# Nanobody replacements against a putative isomerase from Acidobacteriaceae

The nanobody covers a surface made of the target's N-terminal helix, the short loop leading into it and the neighbouring β-strands. The target is a putative isomerase from Acidobacteriaceae, or possibly one domain of it. All structures and binding outcomes here come from prediction, and none has been measured.

Target sequence: MTNLEALHVYRRYVETWKPISDAQRKSILSEVFDENVEYLVPEYVGGTSAAIEDMERFQKQYPGAHFDIENVSTHHAVALFKWVLILPEGKVTVKGHDCIRFSPAGKIESLLTFGPASPKS

Starting nanobody: QVQLVESGGGSVQAGGSLRLSCAASGTTGRIIDMGWFRQAPGKEREGVAALNWGSGKTYYADSVKGRFTVSLDNAKNTVYLQMNSLKPEDTALYYCAAVANDDEYPNEVNNELYWGQGTQVTVSA

A model of the two together, with the target as the first chain:
Amino acid sequence: MTNLEALHVYRRYVETWKPISDAQRKSILSEVFDENVEYLVPEYVGGTSAAIEDMERFQKQYPGAHFDIENVSTHHAVALFKWVLILPEGKVTVKGHDCIRFSPAGKIESLLTFGPASPKS
Amino acid sequence: QVQLVESGGGSVQAGGSLRLSCAASGTTGRIIDMGWFRQAPGKEREGVAALNWGSGKTYYADSVKGRFTVSLDNAKNTVYLQMNSLKPEDTALYYCAAVANDDEYPNEVNNELYWGQGTQVTVSA
């Protein structure tokens, strides 16, 4: 998997963190998540429904915020992304990492989040 | 640092062809991947095609497979997107993208993303 191929899939996933409709979010996740996706973040563990709950909590907590992507690295079928949280009023300094394993079909089968952690931001 | 300049956009009739170019300059020896994204009016930016600089391995979005071809001219540090059998839904602003290891102490967290300014492609019915 190339860096830009992984980035394409991850950017689709990142869109689901925006204030979009439930139908749009579910449609995108069905495109990019493996049906048995493993979603592992510090506060949450589960599959697609766990990720949707996390996104809904995020939107309530940070209205109008979104994520952007600073870095991508890939090897084999895994990717490491560095994301940044951007608030509507200006740039956010909160950063984190998503480690992703892709299925043979190129869908996200495992997503592990470490953040917010930016050594010496 | 890598700079990317797209060219070759324009207007064509459905069924026509265009070739986009993306010239890279700066620290081009550190480039790992180059490729193309596009953004149609009212839509999010989406991946179109990509090429790994070293292996030549390519990726295409399903919507463009068989119609678009990404290629590399190493001597010119230029990536091309040949777009054939164009459709109105291909109308978008096309962005060149590059991933480069831009660090004096390289590691996977320092592969920077670079974007061009975009070039408009308009396909009339």

Residues are numbered sequentially along each chain, without an antibody numbering scheme. On the target, Met1 and Thr2 precede the helix that carries Asn3, Leu4, Glu5, Leu7, His8, Arg11 and Glu15. The strands contribute Ile69 through Ser73, His75 and Leu80. The nanobody meets the helix with framework and CDR residues, while CDR3 also runs along the strands.

Each design makes one replacement in the current lead, initially the starting nanobody, and is compared with that lead.

## D33E

Replacing Asp33 in CDR1 with glutamate is predicted to be strongly beneficial. The aspartate packs on the target's Asn3 and Leu4 and hydrogen-bonds to Asn3 and to the backbone of both. Glutamate keeps all this and adds packing and a hydrogen bond with Thr2. The nanobody's Lys57 also settles against Thr2, while its Leu113 loses contact with the target's Ile69.

The first turn of a helix exposes backbone NH groups that suit a carboxylate, and the longer side chain probably caps this end more fully. This design becomes the current lead.

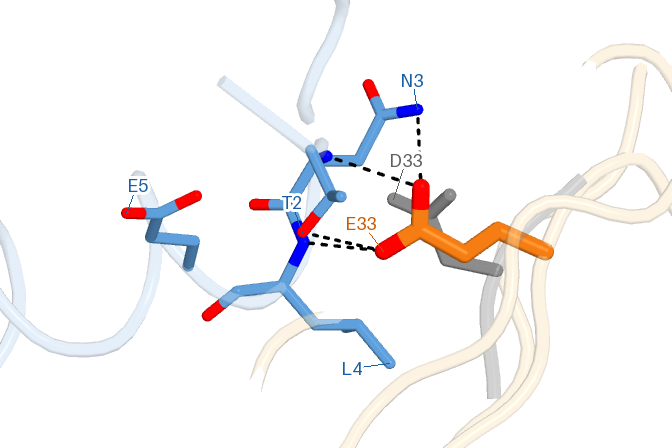
D33E beside the target's Thr2, Asn3, Leu4 and Glu5, with the old side chain gray, the new one orange and target residues blue. Dashes in these pictures mark polar contacts in a single prediction; only those that persist from model to model count as bonds in the text.

## V109L

Leucine in place of Val109 in CDR3 is predicted to be neutral. In the current lead, the valine's backbone hydrogen-bonds to the target's Ser73. Leucine packs on the target's Leu80 instead, and the nanobody's Glu108 takes over the backbone bond to Ser73. Its Leu113 gains packing on Ile69 and Glu70, but its Asn111 loses a hydrogen bond to the Val72 backbone. The gains and losses appear to cancel, and valine stays.

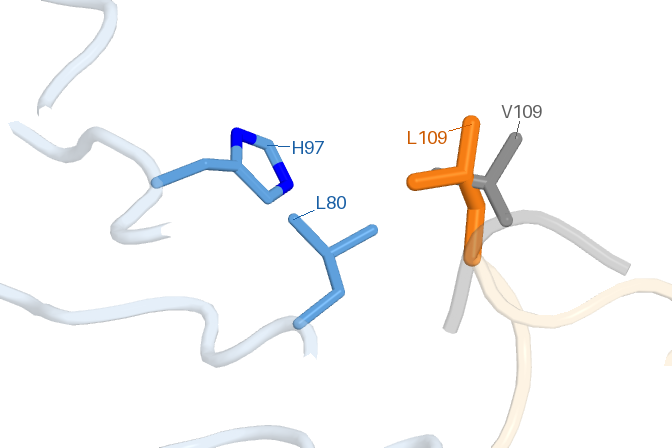
V109L with the target's Leu80 and His97.

## L113H

With histidine at CDR3 position 113, the design comes out far behind in the prediction. Leu113 packs on the target's Leu7 and forms a backbone-to-backbone hydrogen bond with Glu70, so it touches both helix and strand. The histidine variant yields no reliable binding pose. A flat, polar ring may fit poorly against Leu7, and the replacement is dropped.

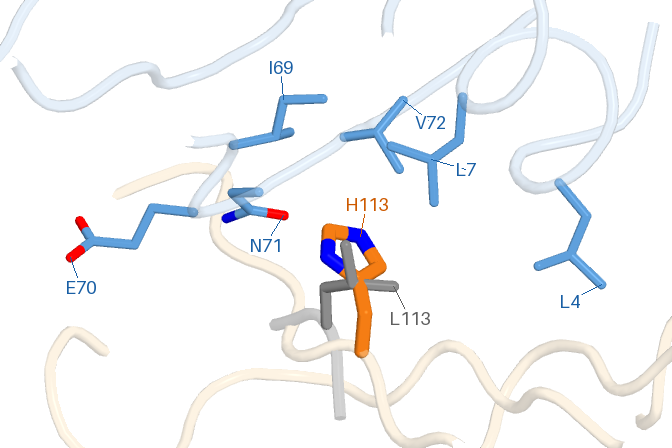
L113H with the target's Leu4, Leu7, Ile69, Glu70, Asn71 and Val72.

## M34R

Exchanging Met34 in CDR1 for arginine is predicted to be tolerated, with no clear gain. Both side chains only graze the target's Leu4, which may be why such different chemistry matters so little. Elsewhere, the nanobody's Lys57 leaves Thr2 and its Glu112 loses a hydrogen bond to Asn71. The current lead is unchanged.

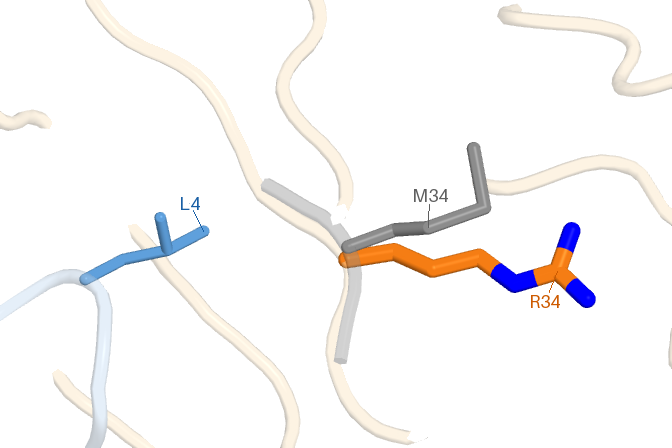
M34R near the target's Leu4.

## K57R

The predicted effect of arginine at CDR2 position 57 is negligible. Lysine packs on the target's Thr2, whereas arginine hardly reaches it. In CDR3, Asn110 gains a backbone hydrogen bond to the target's Ser73, while the bonds from Glu112 to Asn71 and from Leu113 to Glu70 disappear. Close packing on Thr2 from this position seems dispensable. Lysine is retained.

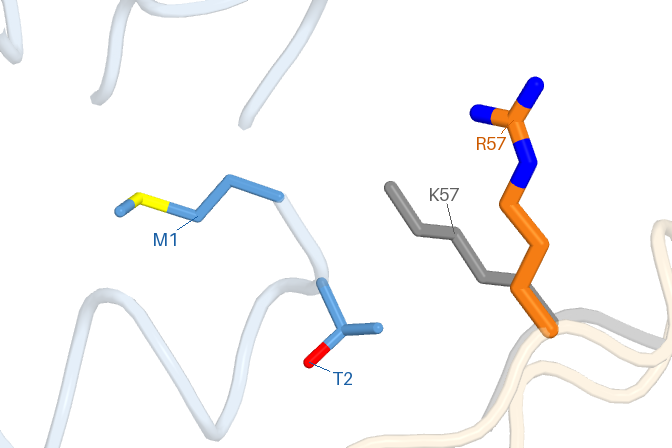
K57R beside the target's Met1 and Thr2.

## N110E

Glutamate in place of Asn110 in CDR3 leaves the design level in the prediction. Asparagine packs on the target's Asn71 and Leu80. Glutamate keeps Asn71, trades Leu80 for Lys82 and His97, and hydrogen-bonds to His97. These are reasonable neighbours for an acid, but the nanobody's Leu113 loses its backbone bond to Glu70, possibly offsetting any benefit. The replacement is not carried forward.

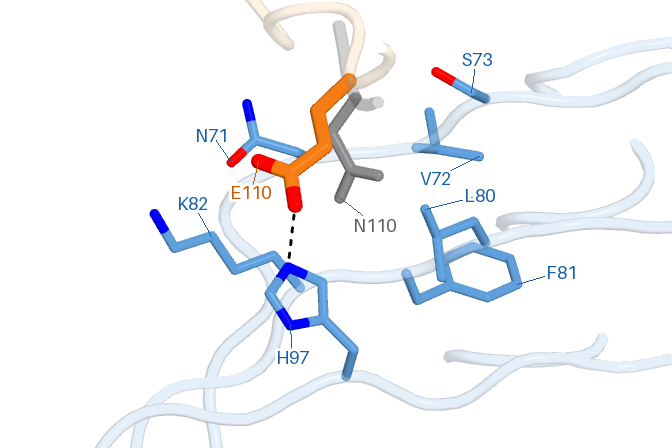
N110E with the target's Asn71, Ser73, Leu80, Lys82 and His97.

## A97L

Enlarging Ala97, at the base of CDR3, to leucine is predicted to be very damaging. Both residues pack on the target's Leu4. With leucine, the nanobody's Leu113 gains contact with Ile69, but packing is lost along the helix: Phe37 leaves His8, Arg45 leaves Arg11 and Lys57 leaves Thr2. Alanine probably leaves just enough room for Leu4, so that extra bulk pushes the helix off its seat. Alanine stays.

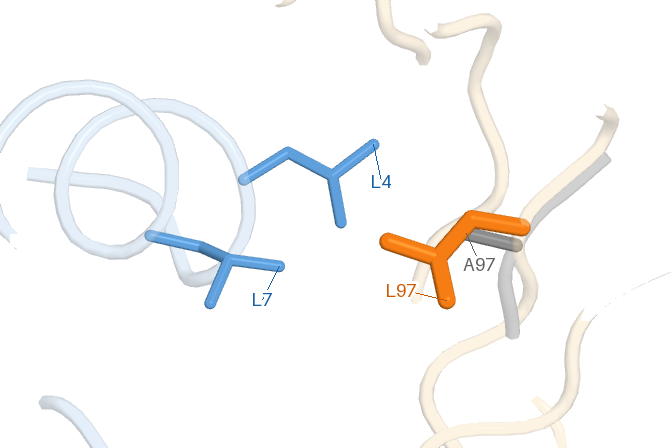
A97L with the target's Leu4 and Leu7.

## Y59L

Changing Tyr59 in CDR2 to leucine is predicted to weaken binding substantially. Leucine still packs on the target's Glu5, as tyrosine does. However, the nanobody's Glu33 and Lys57 both stop packing on Thr2, and its Phe37 comes away from His8. A new backbone bond from Glu108 to the target's Ser73 does not compensate. The broad aromatic ring may steady the start of the helix for its neighbours, and the current lead keeps it.

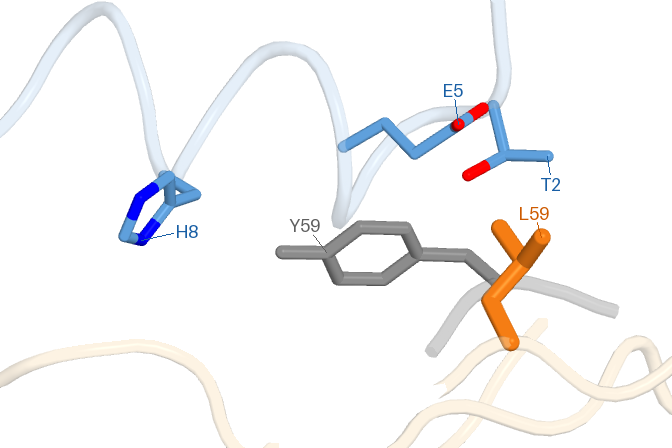
Y59L with the target's Thr2, Glu5 and His8.

## G29F

Phenylalanine in place of Gly29 in CDR1 comes out ahead in the prediction. Neither residue makes a lasting contact with the target. In CDR3, Glu108 gains a backbone hydrogen bond to the target's Ser73, and Asn111 loses one to the Val72 backbone. These contacts do not explain the gain, though a less flexible CDR1 is one possibility. The design, carrying D33E/G29F, becomes the current lead.

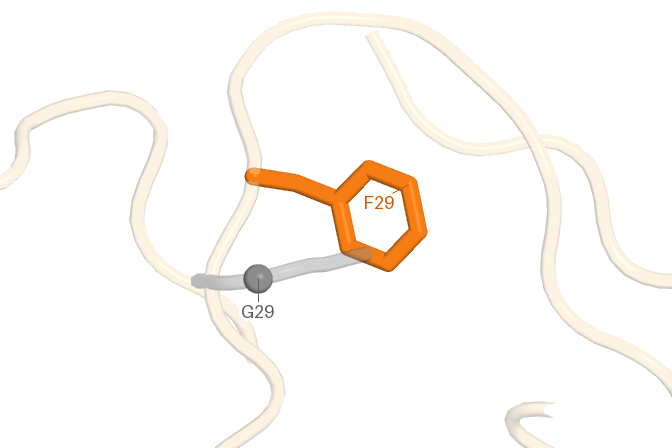
G29F, with the old binder laid onto the new pose and no target residue close enough to be drawn.

## L113A

Shortening Leu113 to alanine is predicted to be highly deleterious. The leucine still packs on the target's Leu7 and pairs its backbone with Glu70, but no dependable pose emerges with alanine. Alanine has the same backbone groups, so the likely cause is the missing hydrophobic bulk against Leu7. The replacement is discarded.

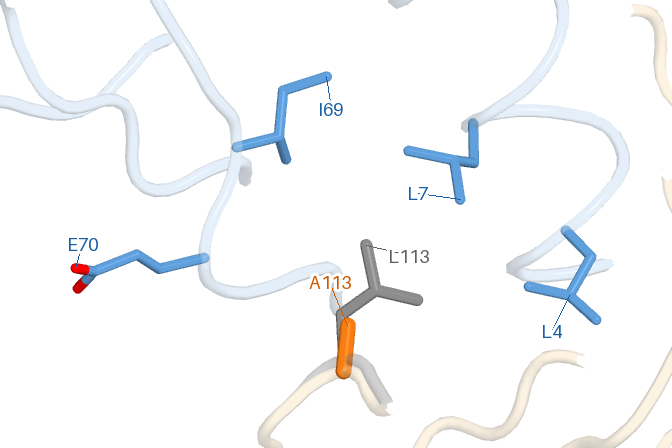
L113A laid onto the earlier design's pose, with the target's Leu4, Leu7, Ile69 and Glu70.

## L113F

For phenylalanine at position 113, the predicted effect is strongly negative. Leucine's contacts with the target's Leu7 and Glu70 give way to a complex that cannot be placed with confidence. Hydrophobicity alone therefore seems insufficient, and a rigid ring may not fit where a branched aliphatic chain does. Leucine stays.

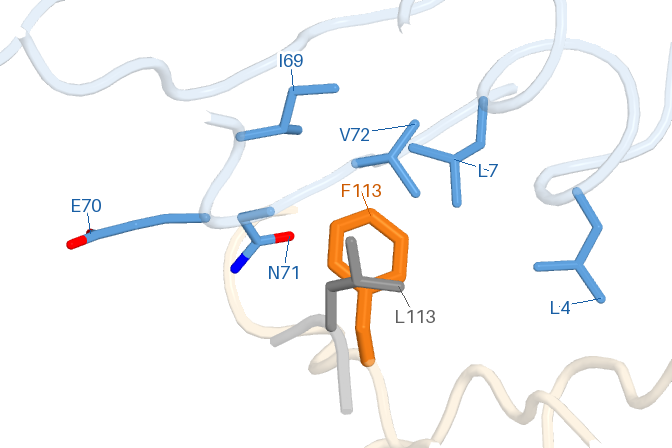
L113F with the target's Leu4, Leu7, Ile69, Glu70, Asn71 and Val72.

## L113G

Glycine at position 113 falls far behind in the prediction, again without a trustworthy pose. It has no side chain to lay on the target's Leu7, and it may also loosen the backbone that pairs with Glu70. The current lead stands.

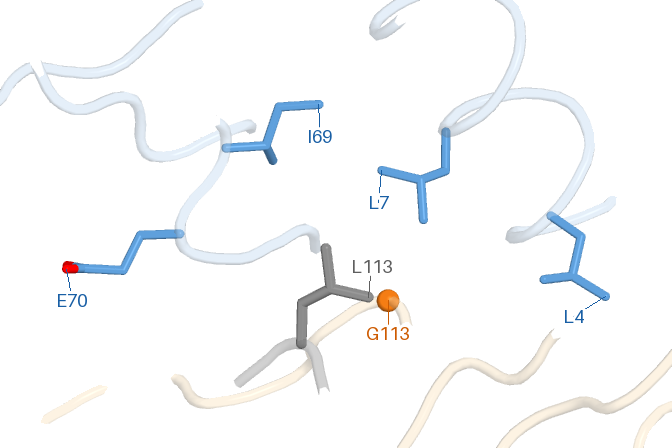
L113G with the target's Leu4, Leu7, Ile69 and Glu70.

## L113H

Histidine at position 113, now in the D33E/G29F background, is again predicted to be very damaging. No convincing pose replaces the one in which leucine meets the target's Leu7 and Glu70. Smaller, aromatic and polar replacements all fare alike here, which suggests that the site selects for both shape and nonpolar character. Leucine is kept.

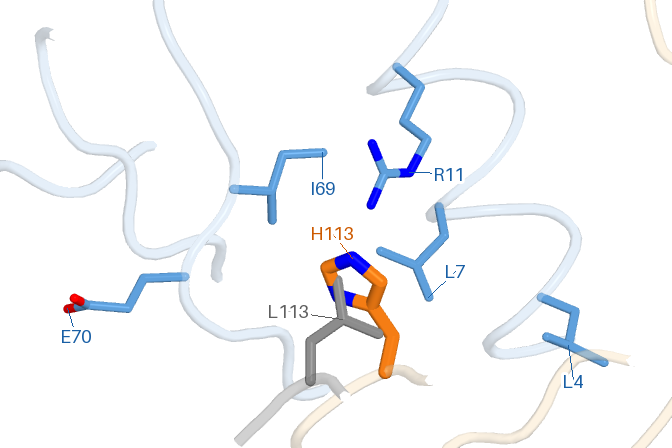
L113H with the target's Leu4, Leu7, Arg11, Ile69 and Glu70.

## E33F

Replacing Glu33 in CDR1 with phenylalanine is predicted to weaken binding severely. Glutamate hydrogen-bonds to the target's Thr2 and Asn3 and to the backbone of Asn3 and Leu4, whereas the phenylalanine variant has no well-defined pose. Its ring cannot take over those bonds and would probably block the helix end from water too. Both acids tried here support a pose, consistent with a capping role. Glutamate remains.

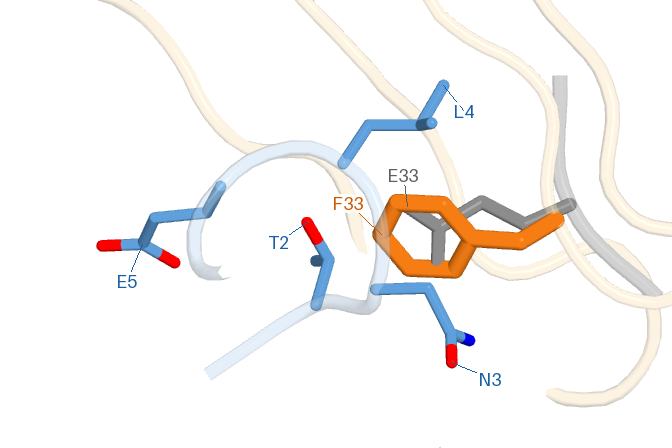
E33F laid onto the earlier design's pose, with the target's Thr2, Asn3, Leu4 and Glu5.

## E112K

Reversing the charge at CDR3 position 112 is predicted to be advantageous. Glutamate hydrogen-bonds to the target's Asn71, while lysine only brushes Glu70 and Asn71. The nanobody's Val109 gains packing on Leu80 and a backbone bond to Asn71, and its Asn111 loses its own backbone bond to Asn71. A positive charge may sit more comfortably near the acidic Glu70, although no salt bridge appears. The design, carrying D33E/G29F/E112K, becomes the current lead.

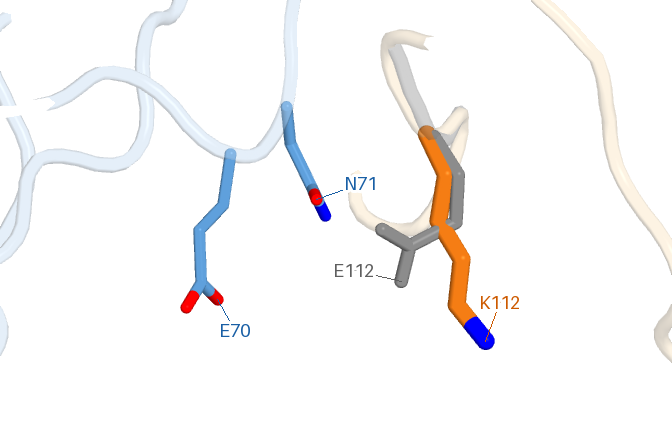
E112K beside the target's Glu70 and Asn71.

## Y59D

Aspartate at CDR2 position 59 is predicted to be strongly deleterious. In the current lead, tyrosine packs on the target's Thr2 and Glu5. Aspartate loses that packing and puts a negative charge close to Glu5, and the nanobody's Glu33 loses its hydrogen bond to Thr2. Repulsion probably contributes, but uncharged leucine also fares badly, so loss of the ring is the likely common cause. Tyrosine stays.

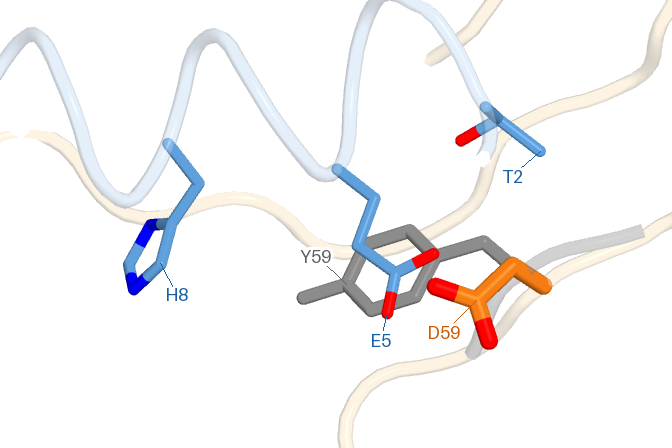
Y59D with the target's Thr2, Glu5 and His8.

## The final design

The best design overall is D33E/G29F/E112K. It comes out far ahead of the starting nanobody in the prediction, and its interface is modelled with confidence.

Final nanobody: QVQLVESGGGSVQAGGSLRLSCAASGTTFRIIEMGWFRQAPGKEREGVAALNWGSGKTYYADSVKGRFTVSLDNAKNTVYLQMNSLKPEDTALYYCAAVANDDEYPNEVNNKLYWGQGTQVTVSA

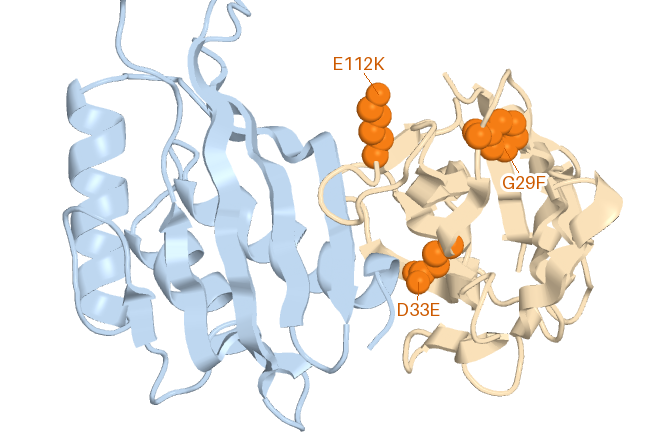
The whole final complex, with the target pale blue, the binder pale orange and the side chains that differ from the start as orange spheres.

## What the target wants from a binder

At the start of the target's helix, the predictions favor an acid at nanobody position 33, with glutamate preferred over aspartate. They also favor tyrosine at 59, lying against the target's Thr2 and Glu5, and a small residue at 97 to leave room for Leu4. The nanobody's Phe37, Ala50 and Trp115 add packing along the helix, though these positions are untested.

Where helix meets strand, the predictions favor leucine at 113, with its side chain on the target's Leu7 and its backbone paired with Glu70. CDR3 holds the rest of that strand, Asn71 to Ser73, largely through backbone hydrogen bonds, and lysine is preferred over glutamate at 112. Phenylalanine is favored over glycine at 29 for reasons the contacts leave open. The replacements tried at 34, 57, 109 and 110 make little predicted difference.

The predictions argue against an aromatic ring at 33, leucine or aspartate at 59, added bulk at 97, and either a smaller side chain or a ring at 113.